The surface to be bound here is awkward because it is chemically mixed. Carboxylates dominate it, but a lysine, a tyrosine and a few leucines sit among them, and a loop exposes backbone polar groups that need hydrogen-bonding partners. A binder has to answer the acids with positive charge, cover the greasy patches, and come close enough to the backbone to bond with it.

The target is SarZ, a bacterial transcription regulator of the helix-turn-helix type. The structures and binding outcomes below all come from a prediction model; none were measured.

Target, SarZ: MTESKNENYLRLDNQVCFALYSASNAMSRAYQPLLKELDLTYLQYIVMMVLWEKQAMNVKELGKMTHLDSGTLTPLLKRLETKGYVNRRRSPEDERIRIISVTDLGVELREQAELIPKKMMGLSKMTVDELTNLKAECEQLLTNLVK

Starting binder: SAEEDAARIRRRFSVVTRALVRGRKEGKISSEEAQSIFSELRQQTELARRSDRPARREIATHAVERARARAREHGVGSERTFRALRRLERLLEQ

Here is the predicted structure of the unmutated complex.
């Protein structure tokens, strides 16, 4: 029954990091059939959600909001541009700054995507209160770990 | 109401954009052309909604005919797509 605290702490069953890893992967897989009609990957969907809210923003700020480094974000934005969902342009005020904006086609995808959160909530079989609590704890962990 | 009309229009747009996305994935149409087709349809739809009935009817007919023709030129769209465009035209003419 009892094991040393260190040995129990290292078991995958007891690891919060494994729970987050597993849940995140399961969420990504659950999103895939819903995003297929939009021609979006899960990370592309996250980026589009920020852009749907903000309409336009510089790439540096987008990276901060999505927690994506430039090595991941730059090729992802290039793929979104190739799909016709975003435009990338230089800032008129500083040509070193890239501005990302949503095209008309990209904005219309938001309408198709608005049912996805409800469908995901149904698949989760969790109450709104449970999901709200989960979100708050994940955000607290994120805040504590991000410097 | 204005909100109900907007929702009906967006449902028809959703059918059209799905066809354009599918066509791009299948290599039938470039992303630039897909963007251009939808942007023109959206802009003309907005113009029709601001217009009085005679002009609205003319704008709606032209917008739908042009979107259909451009989609067909690329082999994009299905009967569902063209039915959505016809329904959009009727919504705008009312």
């Amino acid at each position: 029954m009892t094991e040393s605290k260190n040995e129990n702490y290292l078991r995958l069953d007891n690891q919060v990091c494994f729970a987050l890893y597993s849940a995140s992967n399961a969420m990504s897989r659950a999103y895939q059939p819903l995003l297929k009609e939009l021609d979006l990957t899960y990370l592309q969907y996250i980026v589009m959600m920020v852009l749907w809210e903000k309409q336009a923003m510089n790439v540096k700020e987008l990276g901060k909001m999505t927690h994506l480094d430039s090595g991941t974000l730059t090729p992802l934005l290039k793929r979104l541009e190739t799909k016709g969902y975003v435009n990338r342009r230089r800032s008129p005020e500083d040509e070193r700054i890239r501005i990302i904006s949503v095209t008309d086609l990209g904005v219309e995808l938001r309408e198709q995507a608005e049912l996805i959160p409800k469908k995901m909530m149904g698949l989760s079989k969790m109450t709104v209160d449970e999901l709200t609590n989960l979100k708050a704890e994940c955000e607290q962990l994120l805040t504590n770990l991000v410097k | 109401s204005a909100e109900e009309d907007a929702a009906r229009i967006r449902r028809r747009f959703s059918v059209v954009t799905r066809a354009l996305v599918r066509g791009r994935k299948e290599g039938k149409i470039s992303s630039e052309e897909a963007q251009s087709i939808f942007s023109e349809l959206r802009q003309q739809t907005e113009l029709a909604r601001r217009s009085d009935r005679p002009a609205r009817r003319e704008i709606a007919t032209h917008a739908v005919e042009r979107a259909r023709a451009r989609a067909r030129e690329h082999g994009v769209g299905s009967e569902r797509t063209f039915r959505a465009l016809r329904r959009l035209e009727r919504l705008l003419e009312q």

The binder touches the target through its first two helices. In helix 1, R10, R18 and R24 pair with the target's E111, E37 and D39. In helix 2, S31 and Q35 lie by the loop around the target's G84, while F38, S39 and R42 gather at its D104. Each variant is built on the current lead, which changes only when a variant is predicted to bind better.

## Variant 1: F13L

Given F13L, the model would expect binding that is about unaltered, so the starting design stays the current lead. F13, in helix 1 of the binder, rests against the target's E108. The model gives no trustworthy placement for L13, so the contacts cannot say why the exchange of an aromatic ring for a smaller aliphatic chain comes out even.

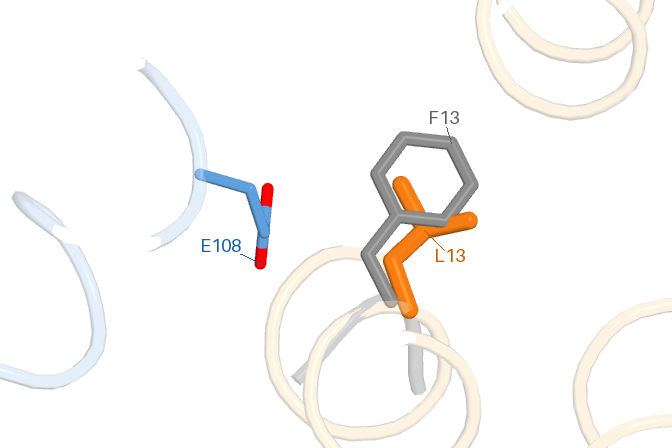
Close-up of F13L beside the target's E108, with the old side chain in gray, the new one in orange and the target's residues in blue. These views use one predicted model apiece and draw its polar contacts as dashes; the text goes by what most predictions agree on, which may be fewer bonds.

## Variant 2: Q35N

With Q35N, the hold of the binder on the target is predicted to tighten, and N35 enters the current lead. Q35, in helix 2, lies against the target's G84 and T103 without a hydrogen bond. N35 bonds through its side chain to T103 and to the backbone of G84 and L105. The likely reason is that the shorter amide suits this polar pocket better, and it outweighs the loss of two contacts elsewhere, S31 against K83 and R42 against D104.

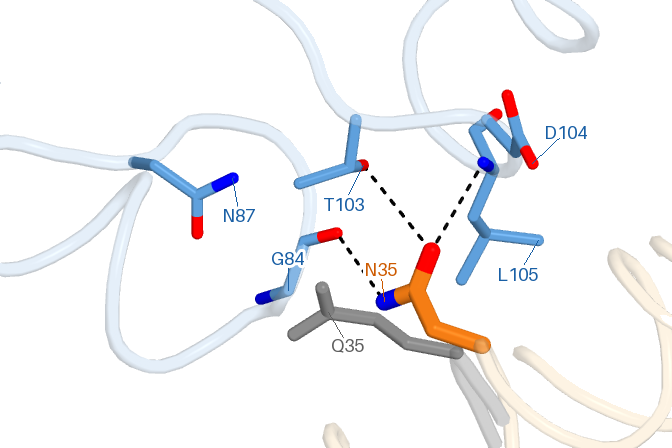
Close-up of Q35N near the target's G84, N87, T103, D104 and L105.

## Variant 3: S14K, T17V

The model says S14K and T17V together strengthen the interface with the target, and both are carried forward. Both positions are in helix 1. K14 still lies against the target's Q112, as S14 does, and its backbone now hydrogen-bonds there too. V17 keeps T17's contacts with L105 and E108 but gives up the hydrogen bond to Q112. One polar link to Q112 goes as another arrives, and the pair cannot be split to say which replacement helps.

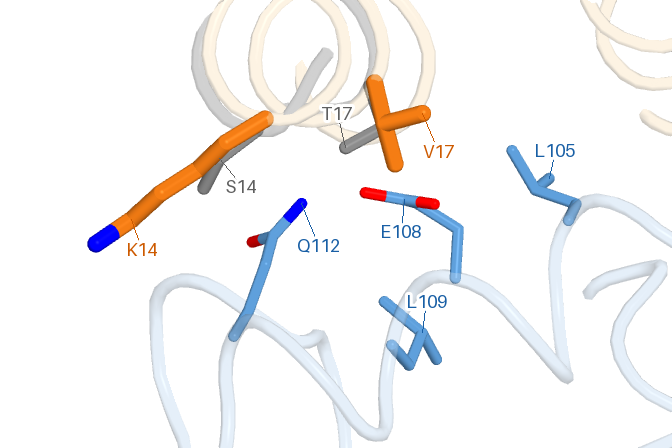
Close-up of T17V and S14K near the target's L105, E108, L109 and Q112.

## Variant 4: F13R, S31H, R42N

The F13R, S31H, R42N variant is a drop: it is predicted to bind the target far worse. In the current lead, F13 only grazes the target's E108, S31 hydrogen-bonds to the backbone of T82, and R42 forms a salt bridge with D104. The model places none of the three new side chains reliably. R42N does remove a positive charge that faces an acid, which plausibly hurts, but its share of the loss is unknown.

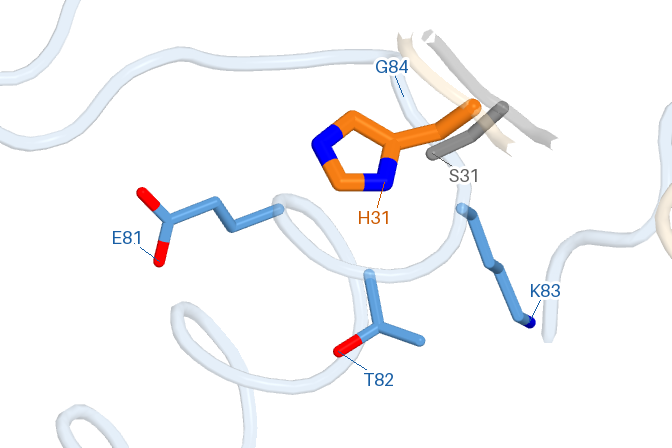
Close-up of S31H near the target's E81, T82, K83 and G84.

## Variant 5: F13L

Given F13L again, now on the newer lead, the model would expect binding that is diminished, and F13 stays. Both F13 and L13 make only marginal contact with the target's E108, so the contacts do not explain the result. The same replacement came out even on the starting design, a reminder that an edit's effect depends on its background.

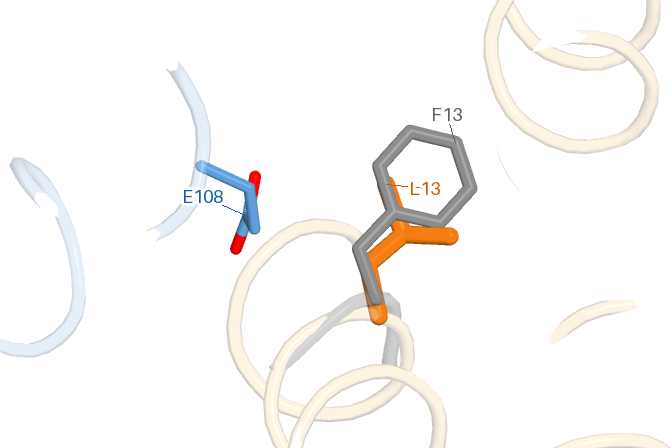
Close-up of F13L near the target's E108.

## Variant 6: R24M, S31T, S39T

With R24M, S31T and S39T, the hold of the binder on the target is predicted to loosen greatly, and the lead stands. R24, in helix 1, has a salt bridge with the target's D39 and a hydrogen bond to the backbone of K83; M24 has neither and rests on L105 instead. T31 loses S31's bond to the backbone of T82, while T39 keeps S39's bond to D104. The lost charge at position 24 is a plausible cause, though the three replacements are not separated.

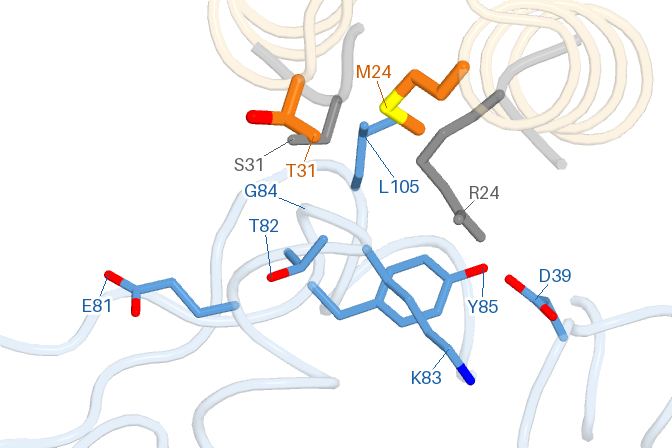
Close-up of R24M and S31T near the target's D39, E81, T82, K83, G84, Y85 and L105.

## Variant 7: V17S, V21I, Q43N

The model says V17S, V21I and Q43N strengthen the interface with the target, and all three join the current lead. S17 trades V17's contacts with L105 and E108 for a hydrogen bond to Q112. I21, also in helix 1, settles against Y85, which V21 only grazes; the larger aliphatic chain probably covers the ring better. Position 43 has no steady contact before or after. R18 gains a bond to Q112 as K14's backbone loses its own. Credit belongs to the set.

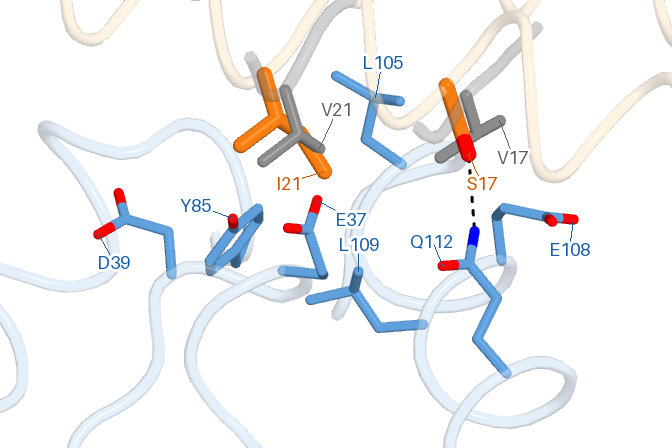
Close-up of V17S and V21I near the target's E37, D39, Y85, L105, E108, L109 and Q112.

## Variant 8: K14R, S17L, N35S

The K14R, S17L, N35S variant is another drop, predicted to bind the target far worse. It replaces K14, which lies against the target's Q112, S17, which hydrogen-bonds to Q112, and N35, which bonds to T103 and to the backbone of G84 and L105. None of the new side chains is placed with confidence. Leucine cannot make a side-chain hydrogen bond as serine does, which may contribute, but the three effects stay tangled.

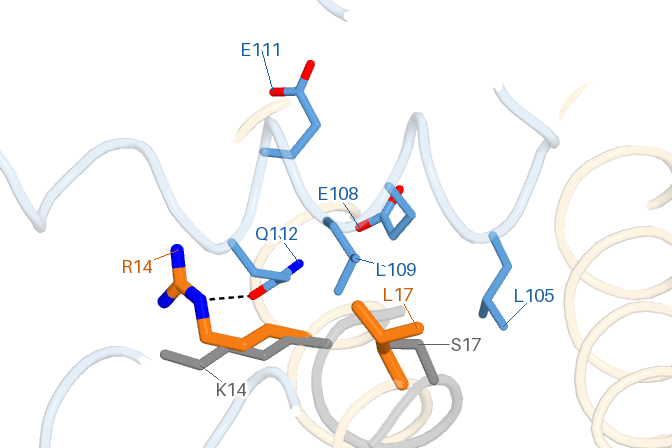
Close-up of S17L and K14R near the target's L105, E108, L109, E111 and Q112.

## Variant 9: K25G

Given K25G, the model would expect binding that is greatly diminished, so K25 stays. This lysine, near the end of helix 1, lies against the target's D39 and forms a salt bridge with it. G25 has no side chain and no steady contact with the target. As the only replacement, it gives a clean reading: losing the positive charge beside D39 is the likely cause, though glycine may also loosen the helix.

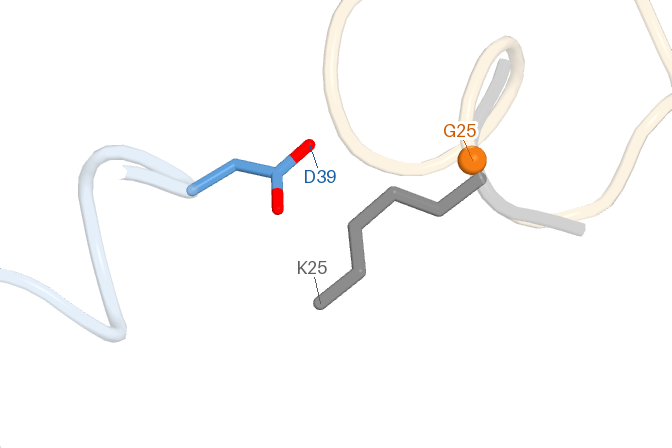
Close-up of K25G near the target's D39.

## Variant 10: R18Y, S31T, S39Y

With R18Y, S31T and S39Y, the hold of the binder on the target is predicted to loosen greatly, and nothing is carried forward. R18 lies along the target's E37 and hydrogen-bonds to Q112, S31 bonds to the backbone of T82, and S39 bonds to D104. The new side chains have no reliable placement. Tyrosine is neutral where R18 brings a positive charge to E37, one possible reason among several.

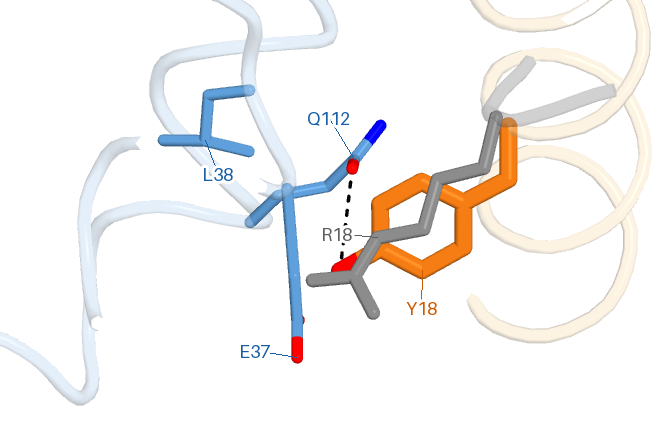
Close-up of R18Y near the target's E37, L38 and Q112.

## Variant 11: K14M, N35Q

The model says K14M and N35Q weaken the interface with the target, so the lead keeps K14 and N35. M14 still lies against the target's Q112. Q35 falls back to resting on G84 and T103, without N35's hydrogen bonds to T103 and to the backbone of G84 and L105. That loss is the likelier cause, since Q35N alone was predicted to help, but K14M may share the blame.

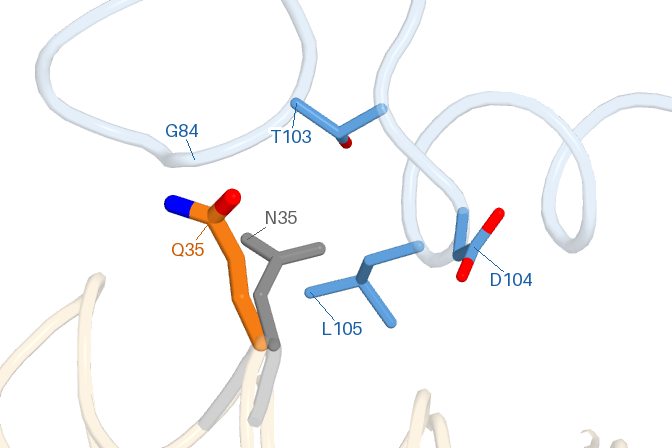
Close-up of N35Q near the target's G84, T103, D104 and L105.

## Variant 12: I21F, N35Y

The I21F, N35Y variant is a drop, predicted to bind the target far worse. I21 lies against the target's Y85, and N35 holds its hydrogen bonds to T103 and the nearby backbone. Neither aromatic replacement has a dependable placement. Tyrosine is much bulkier than asparagine and may not fit the small polar site, but I21F could be equally at fault.

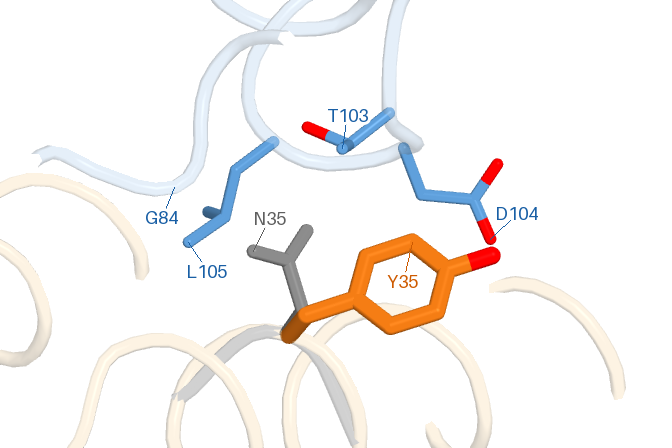
Close-up of N35Y, laid onto the earlier design's pose, near the target's G84, T103, D104 and L105.

## Variant 13: F13L, F38V

Given F13L and F38V, the model would expect binding that is greatly diminished, and both phenylalanines stay. F38, in the middle of helix 2, lies against the target's D104, L105 and E108; the smaller V38 no longer reaches E108. R18 also loses its contacts with E37 and Q112. S17, I21 and R42 each gain a contact, evidently without making up the difference. Reduced coverage at position 38 may be the main loss, but F13L is in play too.

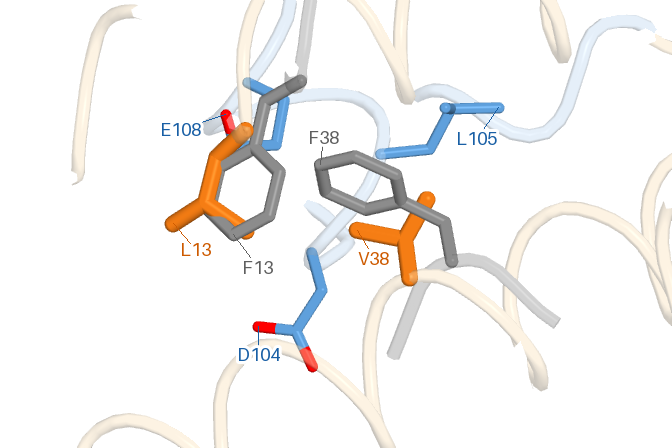
Close-up of F38V and F13L near the target's D104, L105 and E108.

## Variant 14: K14L, A34F

With K14L and A34F, the hold of the binder on the target is predicted to loosen greatly, and the lead is kept. K14 lies against the target's Q112, while A34, in helix 2, only grazes L105. Neither new side chain is placed reliably. Phenylalanine is far larger than alanine and may not fit between the helices and the target, though K14L also removes a charge.

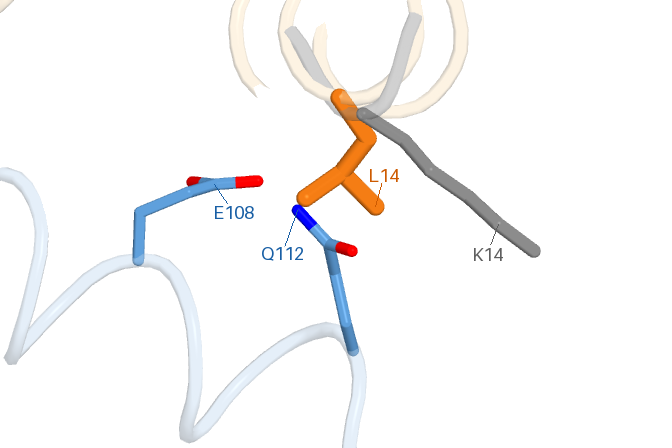
Close-up of K14L, laid onto the earlier design's pose, near the target's E108 and Q112.

## Variant 15: S31G, E58R

The model says S31G and E58R strengthen the interface with the target by a wide margin, and both enter the current lead. S31 bonds through its side chain to the backbone of T82; G31 bonds to it backbone to backbone. N35 now bonds to the backbone of D104 rather than G84. Position 58, in helix 3, has no steady contact either way. Glycine's small size may allow the closer backbone pairing, but E58R could help indirectly.

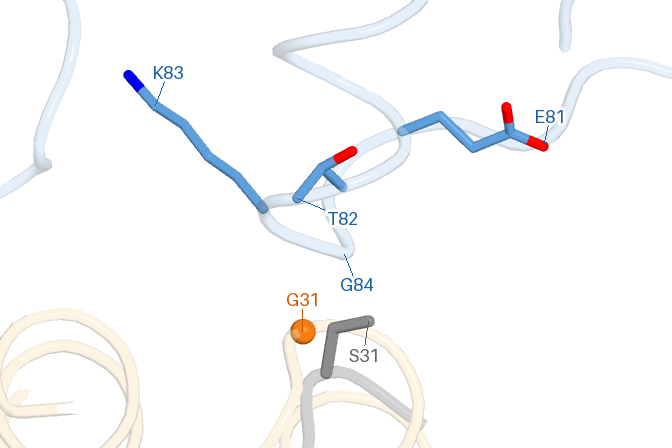
Close-up of S31G near the target's E81, T82, K83 and G84.

## Variant 16: F38L

The F38L variant is a drop, predicted to bind the target far worse, so F38 stays. L38 still lies against the target's L105 and E108 but loses D104, and G31's backbone bond to T82 disappears as well. With only one replacement made, the message is clear: leucine is greasy too, so the broad aromatic ring itself probably matters here.

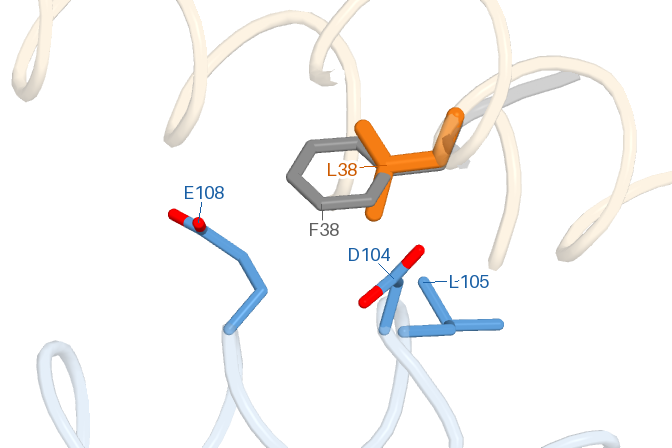
Close-up of F38L near the target's D104, L105 and E108.

## The design that results

The overall best is the lead set by S31G and E58R, which is predicted to bind far better than the starting design. It also carries K14, S17, I21, N35 and N43.

Final binder: SAEEDAARIRRRFKVVSRALIRGRKEGKISGEEANSIFSELRNQTELARRSDRPARRRIATHAVERARARAREHGVGSERTFRALRRLERLLEQ

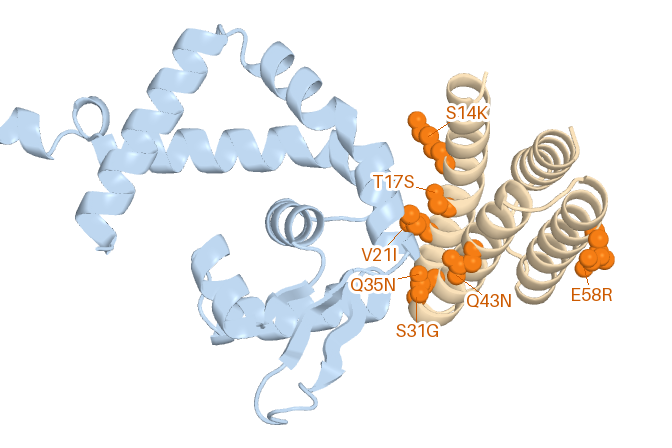
The whole final complex, with the target in pale blue, the binder in pale orange and the side chains that differ from the start as orange spheres.

## What this target wants from a binder

The predictions favor positive charge at the end of helix 1. K25 beside the target's D39 is the best-supported case, since removing it alone is costly. R24 near D39 and R18 near E37 fit the same pattern, as does R42 near D104 in helix 2, but each was replaced only in company.

At position 38 they favor phenylalanine, spread over D104, L105 and E108; leucine alone is far worse, and valine fails alongside F13L. At position 35 they favor asparagine, small enough for the site and able to bond to T103 and the nearby backbone. Glutamine is weaker, and serine and tyrosine appear only in losing combinations.

Other preferences are more tentative. Glycine at 31 goes with the largest gain, but together with E58R; histidine and threonine there appear only in losing sets. Lysine at 14, serine at 17 and isoleucine at 21 also arrived in company. S39, bonded to D104, is best left alone until it is tested singly.

What to avoid, on these predictions, is giving up charge beside the target's acids, trimming F38, or crowding the polar loop with bulky side chains.